Side-chain preferences of a minibinder at the surface of a DUF4426 protein

The target was a DUF4426 domain-containing protein from Leeuwenhoekiella, modelled with the sequence: MVMKQLTISCILLFSVSSITFSQNLTESDSLKYGIAKIIKNDEVLAESFKQGAVYTIAYLNQLEPELKGYASFSFEEKGNMATKIYNLVSGGFNKKKPQPVSFTTPKGTIKFEYGQSETDSVWVRLAQYDVNNRLEANSKYLSPEHIKQLLEQ

The starting design was a helical minibinder of 92 residues: SDEEKLEKIQDDIGKKVEAGEKPPLTDELKNLLINILVDDDKLLESFKKFAKKIQELAKTNPAGREALRFLQQVQINTMVTRNLQEEAKAQQ

Predicted complex (target, then binder):
């Protein structure tokens, strides 16, 4: 995706649909394919997985902190999609007021939303919005290095 | 039943953590839990409440910290599995 196209058209629906699922197959595959795990204060803040050509990012949902629940989204690694996402997101780390990087899906919108860490560095959080643009889940702010690791860059 | 299996697993983990002992947190146990939780929202809610209980023990207890990380991993893998199953059904 190039910067002049501010929305990333998500192809996740077609790619995920090709995955044959069964209870045994799903169990085995989901356990085998972790890429990166981001841990802070004895909590897993986020983890990424690659199963075949599908990346999945799971993260600790900040909207329900008492229950310590997780949210996730997926995309197909088609045409180096993880690298394209990383390049778009990393472009915002050097800006004073970077705009969110957004992906539209049939279920709503996935956004990388920028903010500043306690050290004044620009960090980014994951956020998921439904088709009515209502916030459903978001992560803690993650560093540029965390995003690099989650996307296997 | 899956409810009885979950209750026994949680009780066994909880007792070992409270005693300061490392429970046997194997890949086989992780897979069993995922299979129980992917199909039952009430059991997933119960599991989240159990994880919160373990989180309190983890503040002062190394076995609790190790158990918490395992329980978080089960939740992550459960959500990933549900997402993949949901996407597969949407294409039918």
């Amino acid at each position: 995706m190039v910067m002049k196209q501010l929305t990333i058209s998500c192809i996740l629906l077609f790619s995920v649909s090709s995955i044959t699922f069964s209870q045994n197959l799903t169990e085995s595959d989901s356990l085998k394919y972790g890429i990166a795990k981001i841990i802070k204060n004895d909590e897993v803040l986020a983890e990424s997985f690659k199963q075949g050509a599908v990346y999945t990012i799971a993260y600790l949902n900040q909207l329900e902190p008492e229950l310590k629940g997780y949210a996730s989204f997926s995309f197909e690694e088609k045409g180096n999609m993880a690298t394209k996402i990383y390049n778009l997101v990393s472009g915002g780390f050097n800006k004073k007021k970077p705009q969110p990087v957004s992906f539209t899906t049939p279920k709503g919108t996935i956004k990388f939303e920028y903010g500043q860490s306690e050290t004044d560095s620009v960090w980014v959080r994951l956020a998921q919005y439904d088709v009515n643009n209502r916030l459903e889940a978001n992560s803690k702010y993650l560093s540029p290095e965390h995003i690099k690791q989650l996307l296997e860059q | 039943s899956d409810e009885e299996k979950l209750e026994k697993i949680q009780d066994d983990i909880g007792k070992k953590v409270e005693a300061g002992e490392k429970p046997p947190l194997t890949d086989e146990l992780k897979n069993l839990l995922i299979n129980i939780l992917v199909d039952d929202d009430k059991l997933l809610e119960s599991f989240k409440k159990f994880a919160k209980k373990i989180q309190e023990l983890a503040k002062t207890n190394p076995a609790g910290r190790e158990a918490l990380r395992f329980l978080q991993q089960v939740q992550i893998n459960t959500m990933v599995t549900r997402n993949l199953q949901e996407e597969a059904k949407a294409q039918q």

The site lay mainly on the target's strands, where V44, F49, T56 and Y70 offered a largely nonpolar surface. Around it were the target's charged K37, D42, E43 and E47, its serines S72 and S74, and a loop containing L67, K68 and G69. Helix 4 of the binder made most of the contacts, while helix 3 reached that loop and helix 2 rested against target L31. All structures and effects on binding described here were computed, and none was measured. Each variant was compared with the reference, meaning the best design up to that point.

In the first trial, K48I and N83T together made the binder stick far more tightly in the prediction. On helix 3, the lysine had lain against target L67, and the isoleucine reached G69 as well. On helix 4, the asparagine's hydrogen bond to target S74 gave way to one from threonine to S72, with added packing against F73. The binder shifted, so that its M79 backbone bonded to target S72 and its E87 to target S74. Both new side chains offered compact nonpolar surface, but this trial could not divide the credit. The pair was carried forward.

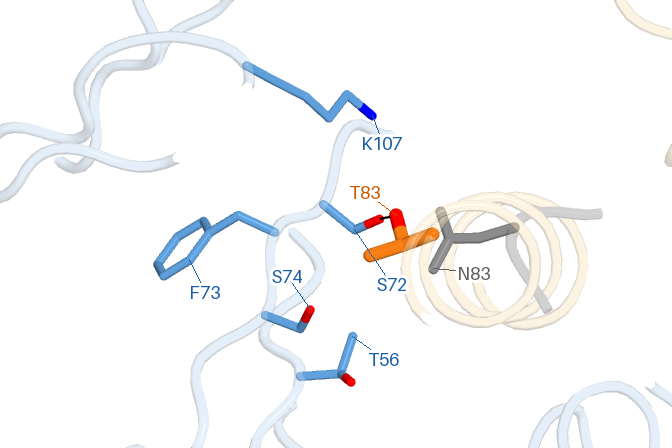
Binder mutation N83T, with the old side chain in gray, the new one in orange, and target residues including S72, F73 and S74 in blue. Dashes in these pictures mark polar contacts in a single prediction; the text follows the consensus of the predictions, so the two can differ.

With K22E and N35L, predicted binding came out about equal to that of the reference, which was retained. Binder position 22, in a loop, had no lasting contact with either charge. Position 35, on helix 2, merely grazed target N24 before and T26 afterwards. Both seemed peripheral, although the binder moved and its E87 lost the bond to target S74.

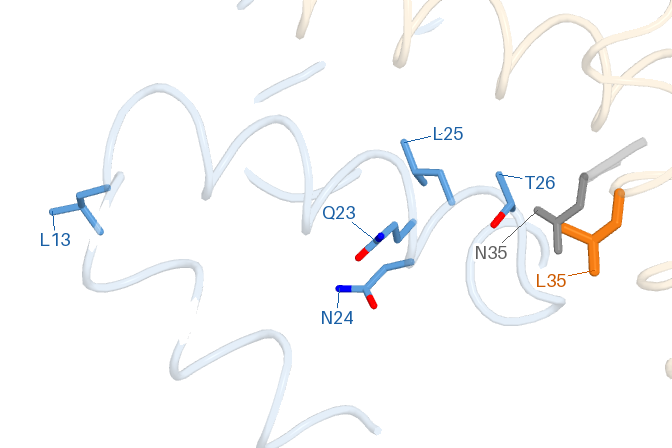
Binder mutation N35L near target N24, L25 and T26.

Carrying R65K, the binder formed a stronger modelled interaction and became the new reference. The arginine on helix 4 had only brushed target D42, whereas the lysine formed a salt bridge with it as the pose adjusted. Since the charge was unchanged, the gain probably came from a better placement of that charge by the shorter side chain.

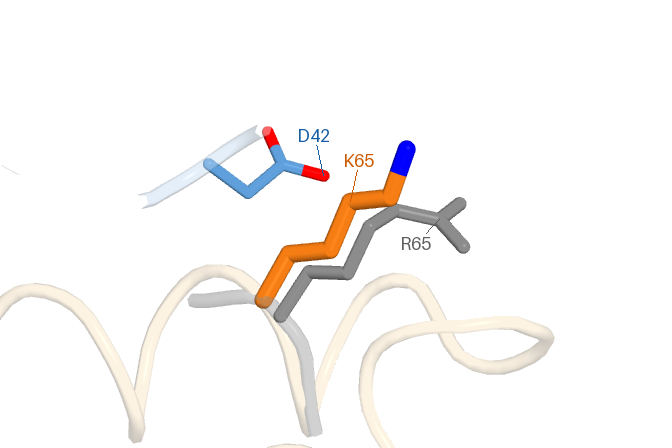
Binder mutation R65K beside target D42.

Introducing Q91M left the predicted affinity about where it was, and the mutation was not kept. Near the end of helix 4, glutamine and methionine both rested against target V16, so greater hydrophobicity apparently added little there.

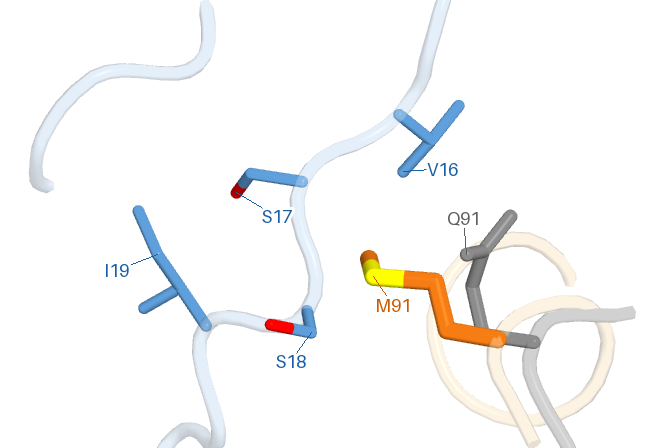
Binder mutation Q91M near target V16, S17, S18 and I19.

When T81D was put into the binder, computed affinity fell sharply. In the reference, this helix 4 threonine made only glancing contact with target L25, yet the aspartate variant could not be placed reliably on the target. So faint a contact did not explain the loss. Aspartate is costly to shield from water and is a poor helix former, and either property may have mattered.

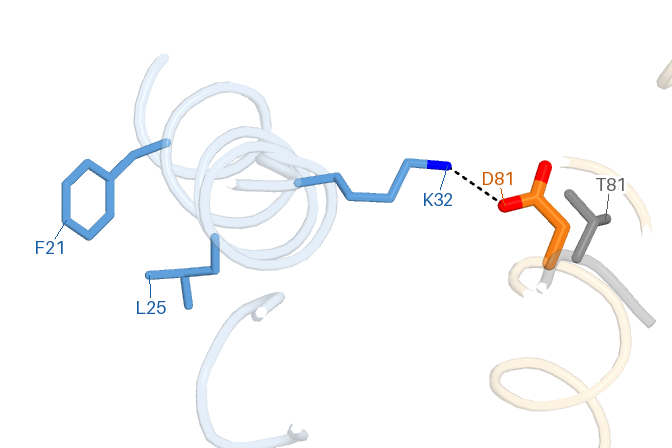
Binder mutation T81D with target F21, L25 and K32.

The pair I48N and I76T was predicted to make the binder hold far less tightly. Binder I48 had covered target L67, K68 and G69, while I76, on helix 4, had sat among target V44, F49 and Y70. The variant had no dependable pose. Polar replacements plausibly undermined the nonpolar packing at these patches, although their separate costs were unknown.

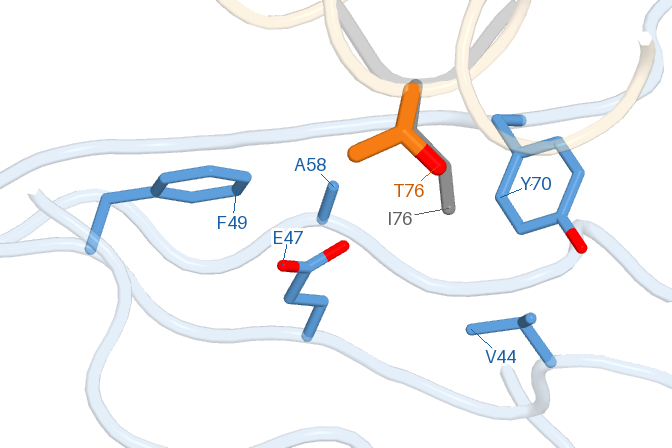
Binder mutation I76T, laid onto the earlier design's pose, among target V44, F49 and Y70.

With E45Y and Q72F, modelled binding came out far weaker than for the reference. Binder E45, on helix 3, had scarcely reached target L67, but Q72, on helix 4, had hydrogen-bonded to the backbone of target V44 and leaned on Y70. The variant's position on the target was uncertain. A phenylalanine side chain cannot make that bond, which made Q72F the likelier cause without clearing E45Y.

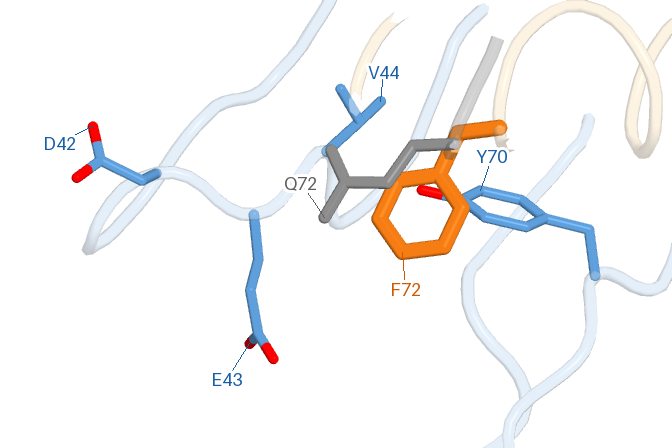
Binder mutation Q72F with target D42, E43, V44 and Y70.

Carrying Q72M and T81V, the binder formed a much weaker predicted interaction, again without a trustworthy pose. Methionine resembles glutamine in length but lacks the amide that bonded to target V44. Valine keeps the shape of threonine but removed the hydroxyl from the residue near target L25. The result was consistent with a need for the amide at binder position 72, though the valine might also have contributed.

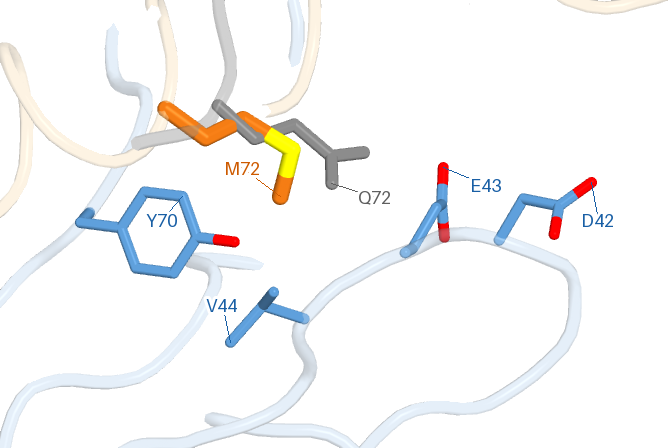
Binder mutation Q72M with target D42, E43, V44 and Y70.

When K65E and R69H were placed in helix 4, expected affinity dropped steeply. The salt bridge to target D42 was replaced by two negative charges close together. The arginine had lain against target I39, whereas the histidine hardly reached K37. The pose also moved, and binder Q73 lost its hydrogen bond to target K37. Repulsion was a likely contributor, but it could not be separated from the lost packing.

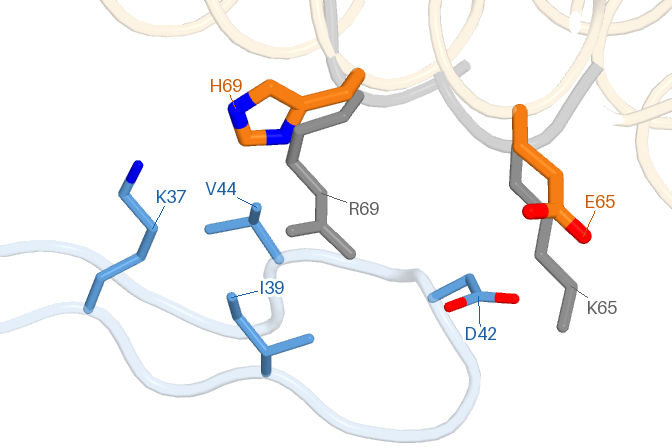
Binder mutations R69H and K65E with target K37, I39, D42 and V44.

Together, K49N and Q55I loosened the binder's predicted grip considerably. On helix 3, position 49 went from skimming target E66 and L67 to skimming L67 alone. Position 55 gave up its hydrogen bond to target E43, and binder I48 lost contact with target K68. New contacts from binder K52, L84 and E87, to the target's E66 backbone, L25 and V16 respectively, did not compensate. The missing bond to E43 was a plausible but unproven cause.

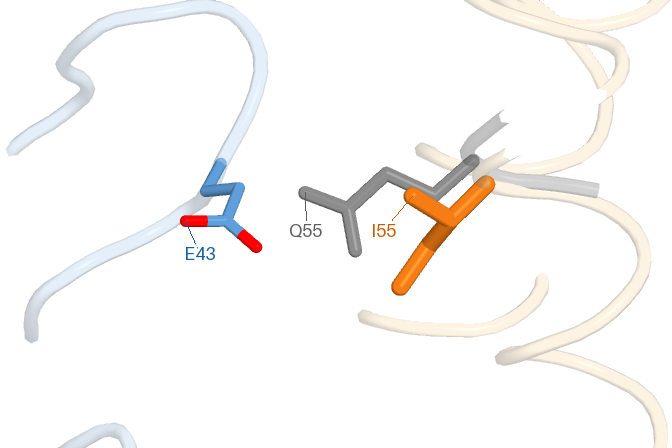
Binder mutation Q55I beside target E43.

With I48R, computed binding came out weaker than for the reference. The arginine still met target L67 and G69 but no longer K68, although binder K49 now settled against target L67. A long, charged side chain seemed to suit this loop less well than a compact hydrophobic one.

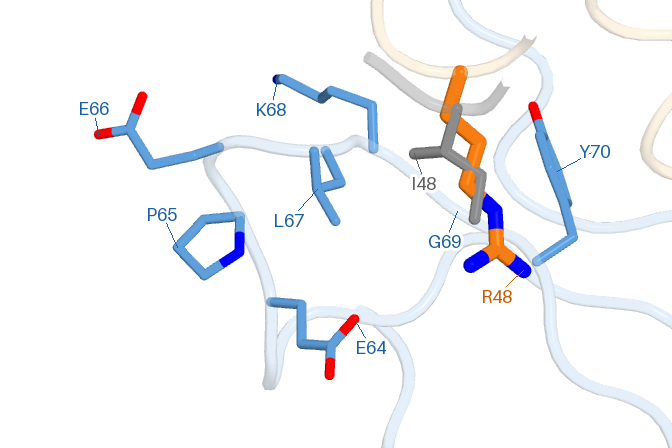
Binder mutation I48R along target L67, K68 and G69.

Carrying I48K, which restored the starting residue, the binder also formed a weaker predicted interaction. Like arginine, lysine kept target L67 and G69 and lost K68. The binder shifted as well, and its Q91 came away from target V16. This reversal showed that isoleucine helped in its own right and suggested that K48I had supplied at least part of the first trial's gain.

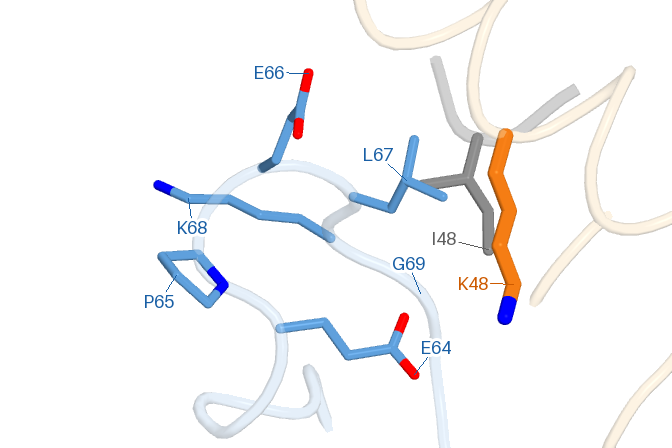
Binder mutation I48K along target L67, K68 and G69.

Introducing E87I greatly lowered the modelled affinity. The glutamate, late in helix 4, had accepted a hydrogen bond from target S74. The isoleucine instead lay against target I19, and binder L84 gained contact with target L25. This packing was apparently a poor exchange for the polar side chain. The lost bond alone did not account for the size of the effect, however, because it had also disappeared in the second trial at no evident cost.

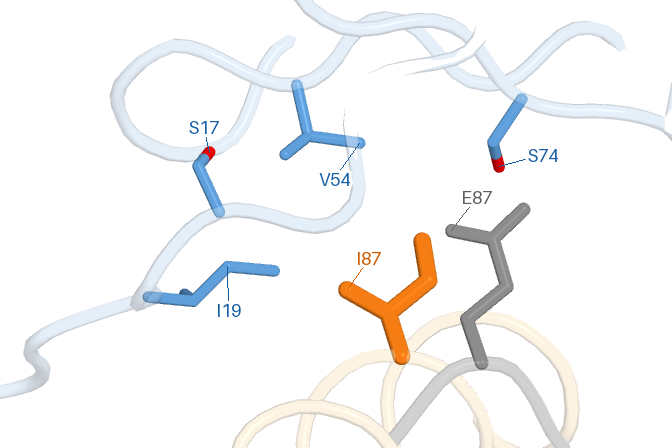
Binder mutation E87I with target S17, I19, V54 and S74.

When D27R and K52T were put into the binder, predicted affinity fell. On helix 2, the arginine turned a marginal contact with target E27 and S28 into a salt bridge with target E27. On helix 3, the lysine had rested on target E66, whereas the shorter threonine only grazed E66, L67 and K68. Binder K49 gained packing against target L67, but binder Q73 lost its hydrogen bonds to target K37 and E47. The losses seemingly outweighed the new salt bridge, and the reference stood.

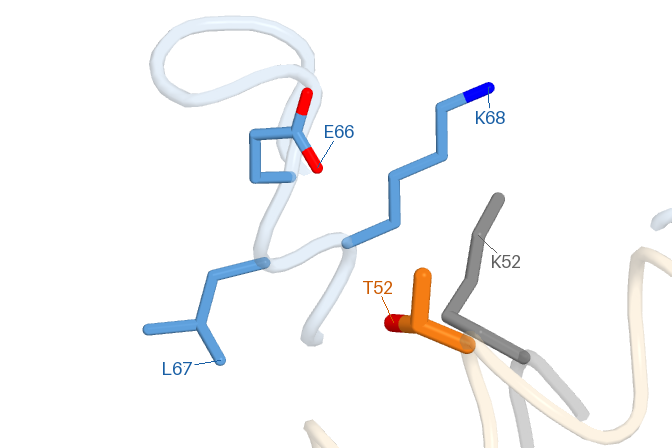
Binder mutation K52T with target E66, L67 and K68.

The pair L68Y and R69M made the binder stick more tightly in the model, and both mutations were carried forward. On helix 4, the leucine had lightly touched target D42, and the tyrosine brushed E43 too. The methionine preserved the arginine's packing against target I39 and extended it to D42. Binder Q72 meanwhile switched from leaning on target Y70 to hydrogen-bonding with it. Position 69 therefore appeared not to need a positive charge, although neither mutation could be credited alone.

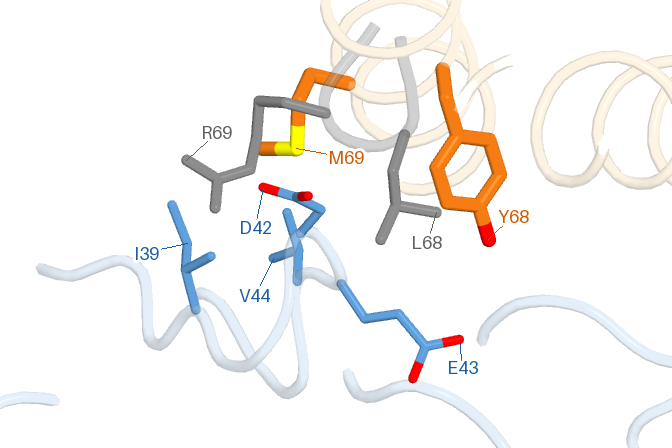
Binder mutations R69M and L68Y with target I39, D42, E43 and V44.

With Q55Y and Q75F, predicted binding came out far weaker than for the new reference. Binder Q55 had bonded to target E43, and Q75, on helix 4, had lain against target Y70. The aromatic rings may have been too bulky for these places, but there was no reliable pose in which to check this.

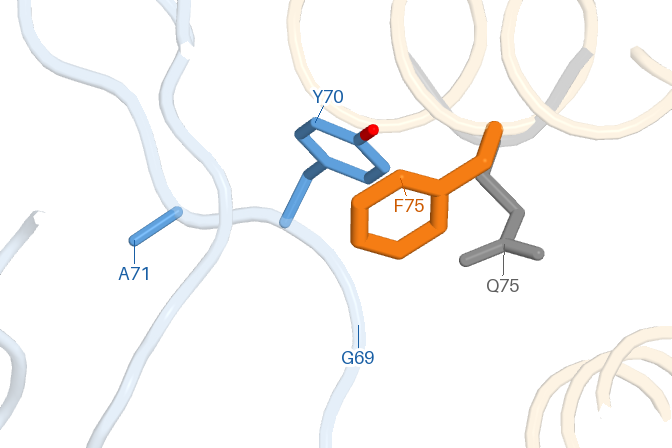
Binder mutation Q75F, laid onto the earlier design's pose, with target G69, Y70 and A71.

Carrying Q55Y alone, the binder formed a weaker computed interaction than the reference did. The tyrosine rested on target K68 instead of bonding to E43, and in the shifted pose binder Q72 regained its packing against target Y70. As in the trial containing Q55I, losing the bond to E43 accompanied a poorer result. The penalty was smaller than for the preceding pair, implying that Q75F had added harm, at least alongside the tyrosine.

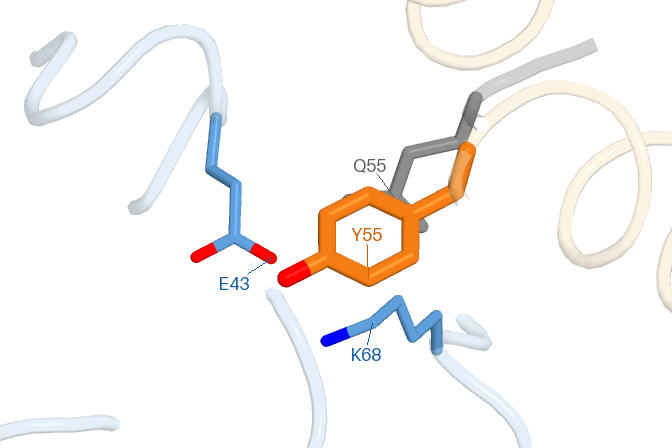
Binder mutation Q55Y with target E43 and K68.

The best design of the series carried K48I, R65K, L68Y, R69M and N83T. It had a confidently modelled interface and was predicted to bind far better than the start. Its sequence was: SDEEKLEKIQDDIGKKVEAGEKPPLTDELKNLLINILVDDDKLLESFIKFAKKIQELAKTNPAGKEAYMFLQQVQINTMVTRTLQEEAKAQQ

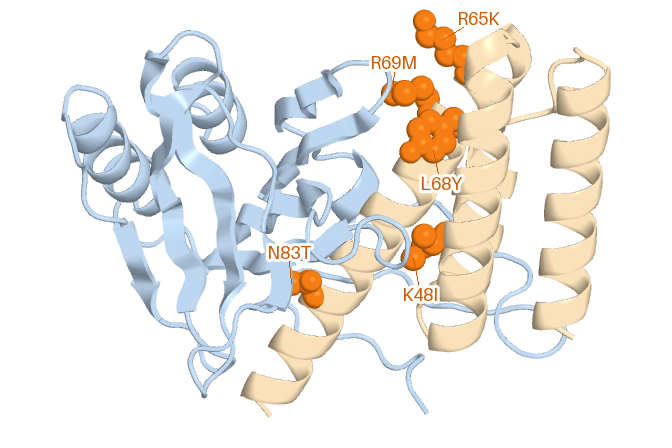
The whole final complex, with the target in pale blue, the binder in pale orange and the side chains that differ from the start as orange spheres.

Overall, the predictions favored a binder whose helix 4 laid the hydrophobic I76, M79 and V80 on the patch formed by target V44, F49, T56 and Y70, with a compact nonpolar residue at binder position 48 against the target's L67 to G69 loop. Around this core they favored well-placed polar groups: glutamines at binder positions 55 (for target E43), 72 (for the V44 backbone and Y70) and 73 (for K37 and E47), and lysine at 65 (for D42). Threonine at binder position 83, tyrosine at 68 and methionine at 69 were favored as members of paired mutations, while the changes tried at 22, 35 and 91 made little difference.

On single-mutation evidence, the predictions disfavored a positive charge at binder position 48, tyrosine at 55, aspartate at 81 and isoleucine in place of glutamate at 87. With less certainty, paired mutations argued against an acid at 65, a nonpolar residue at 72, phenylalanine at 75 and a small polar residue at 76. In these models, added hydrophobic surface was best placed where the binder already packed against the target, and was best avoided where it displaced a hydrogen bond.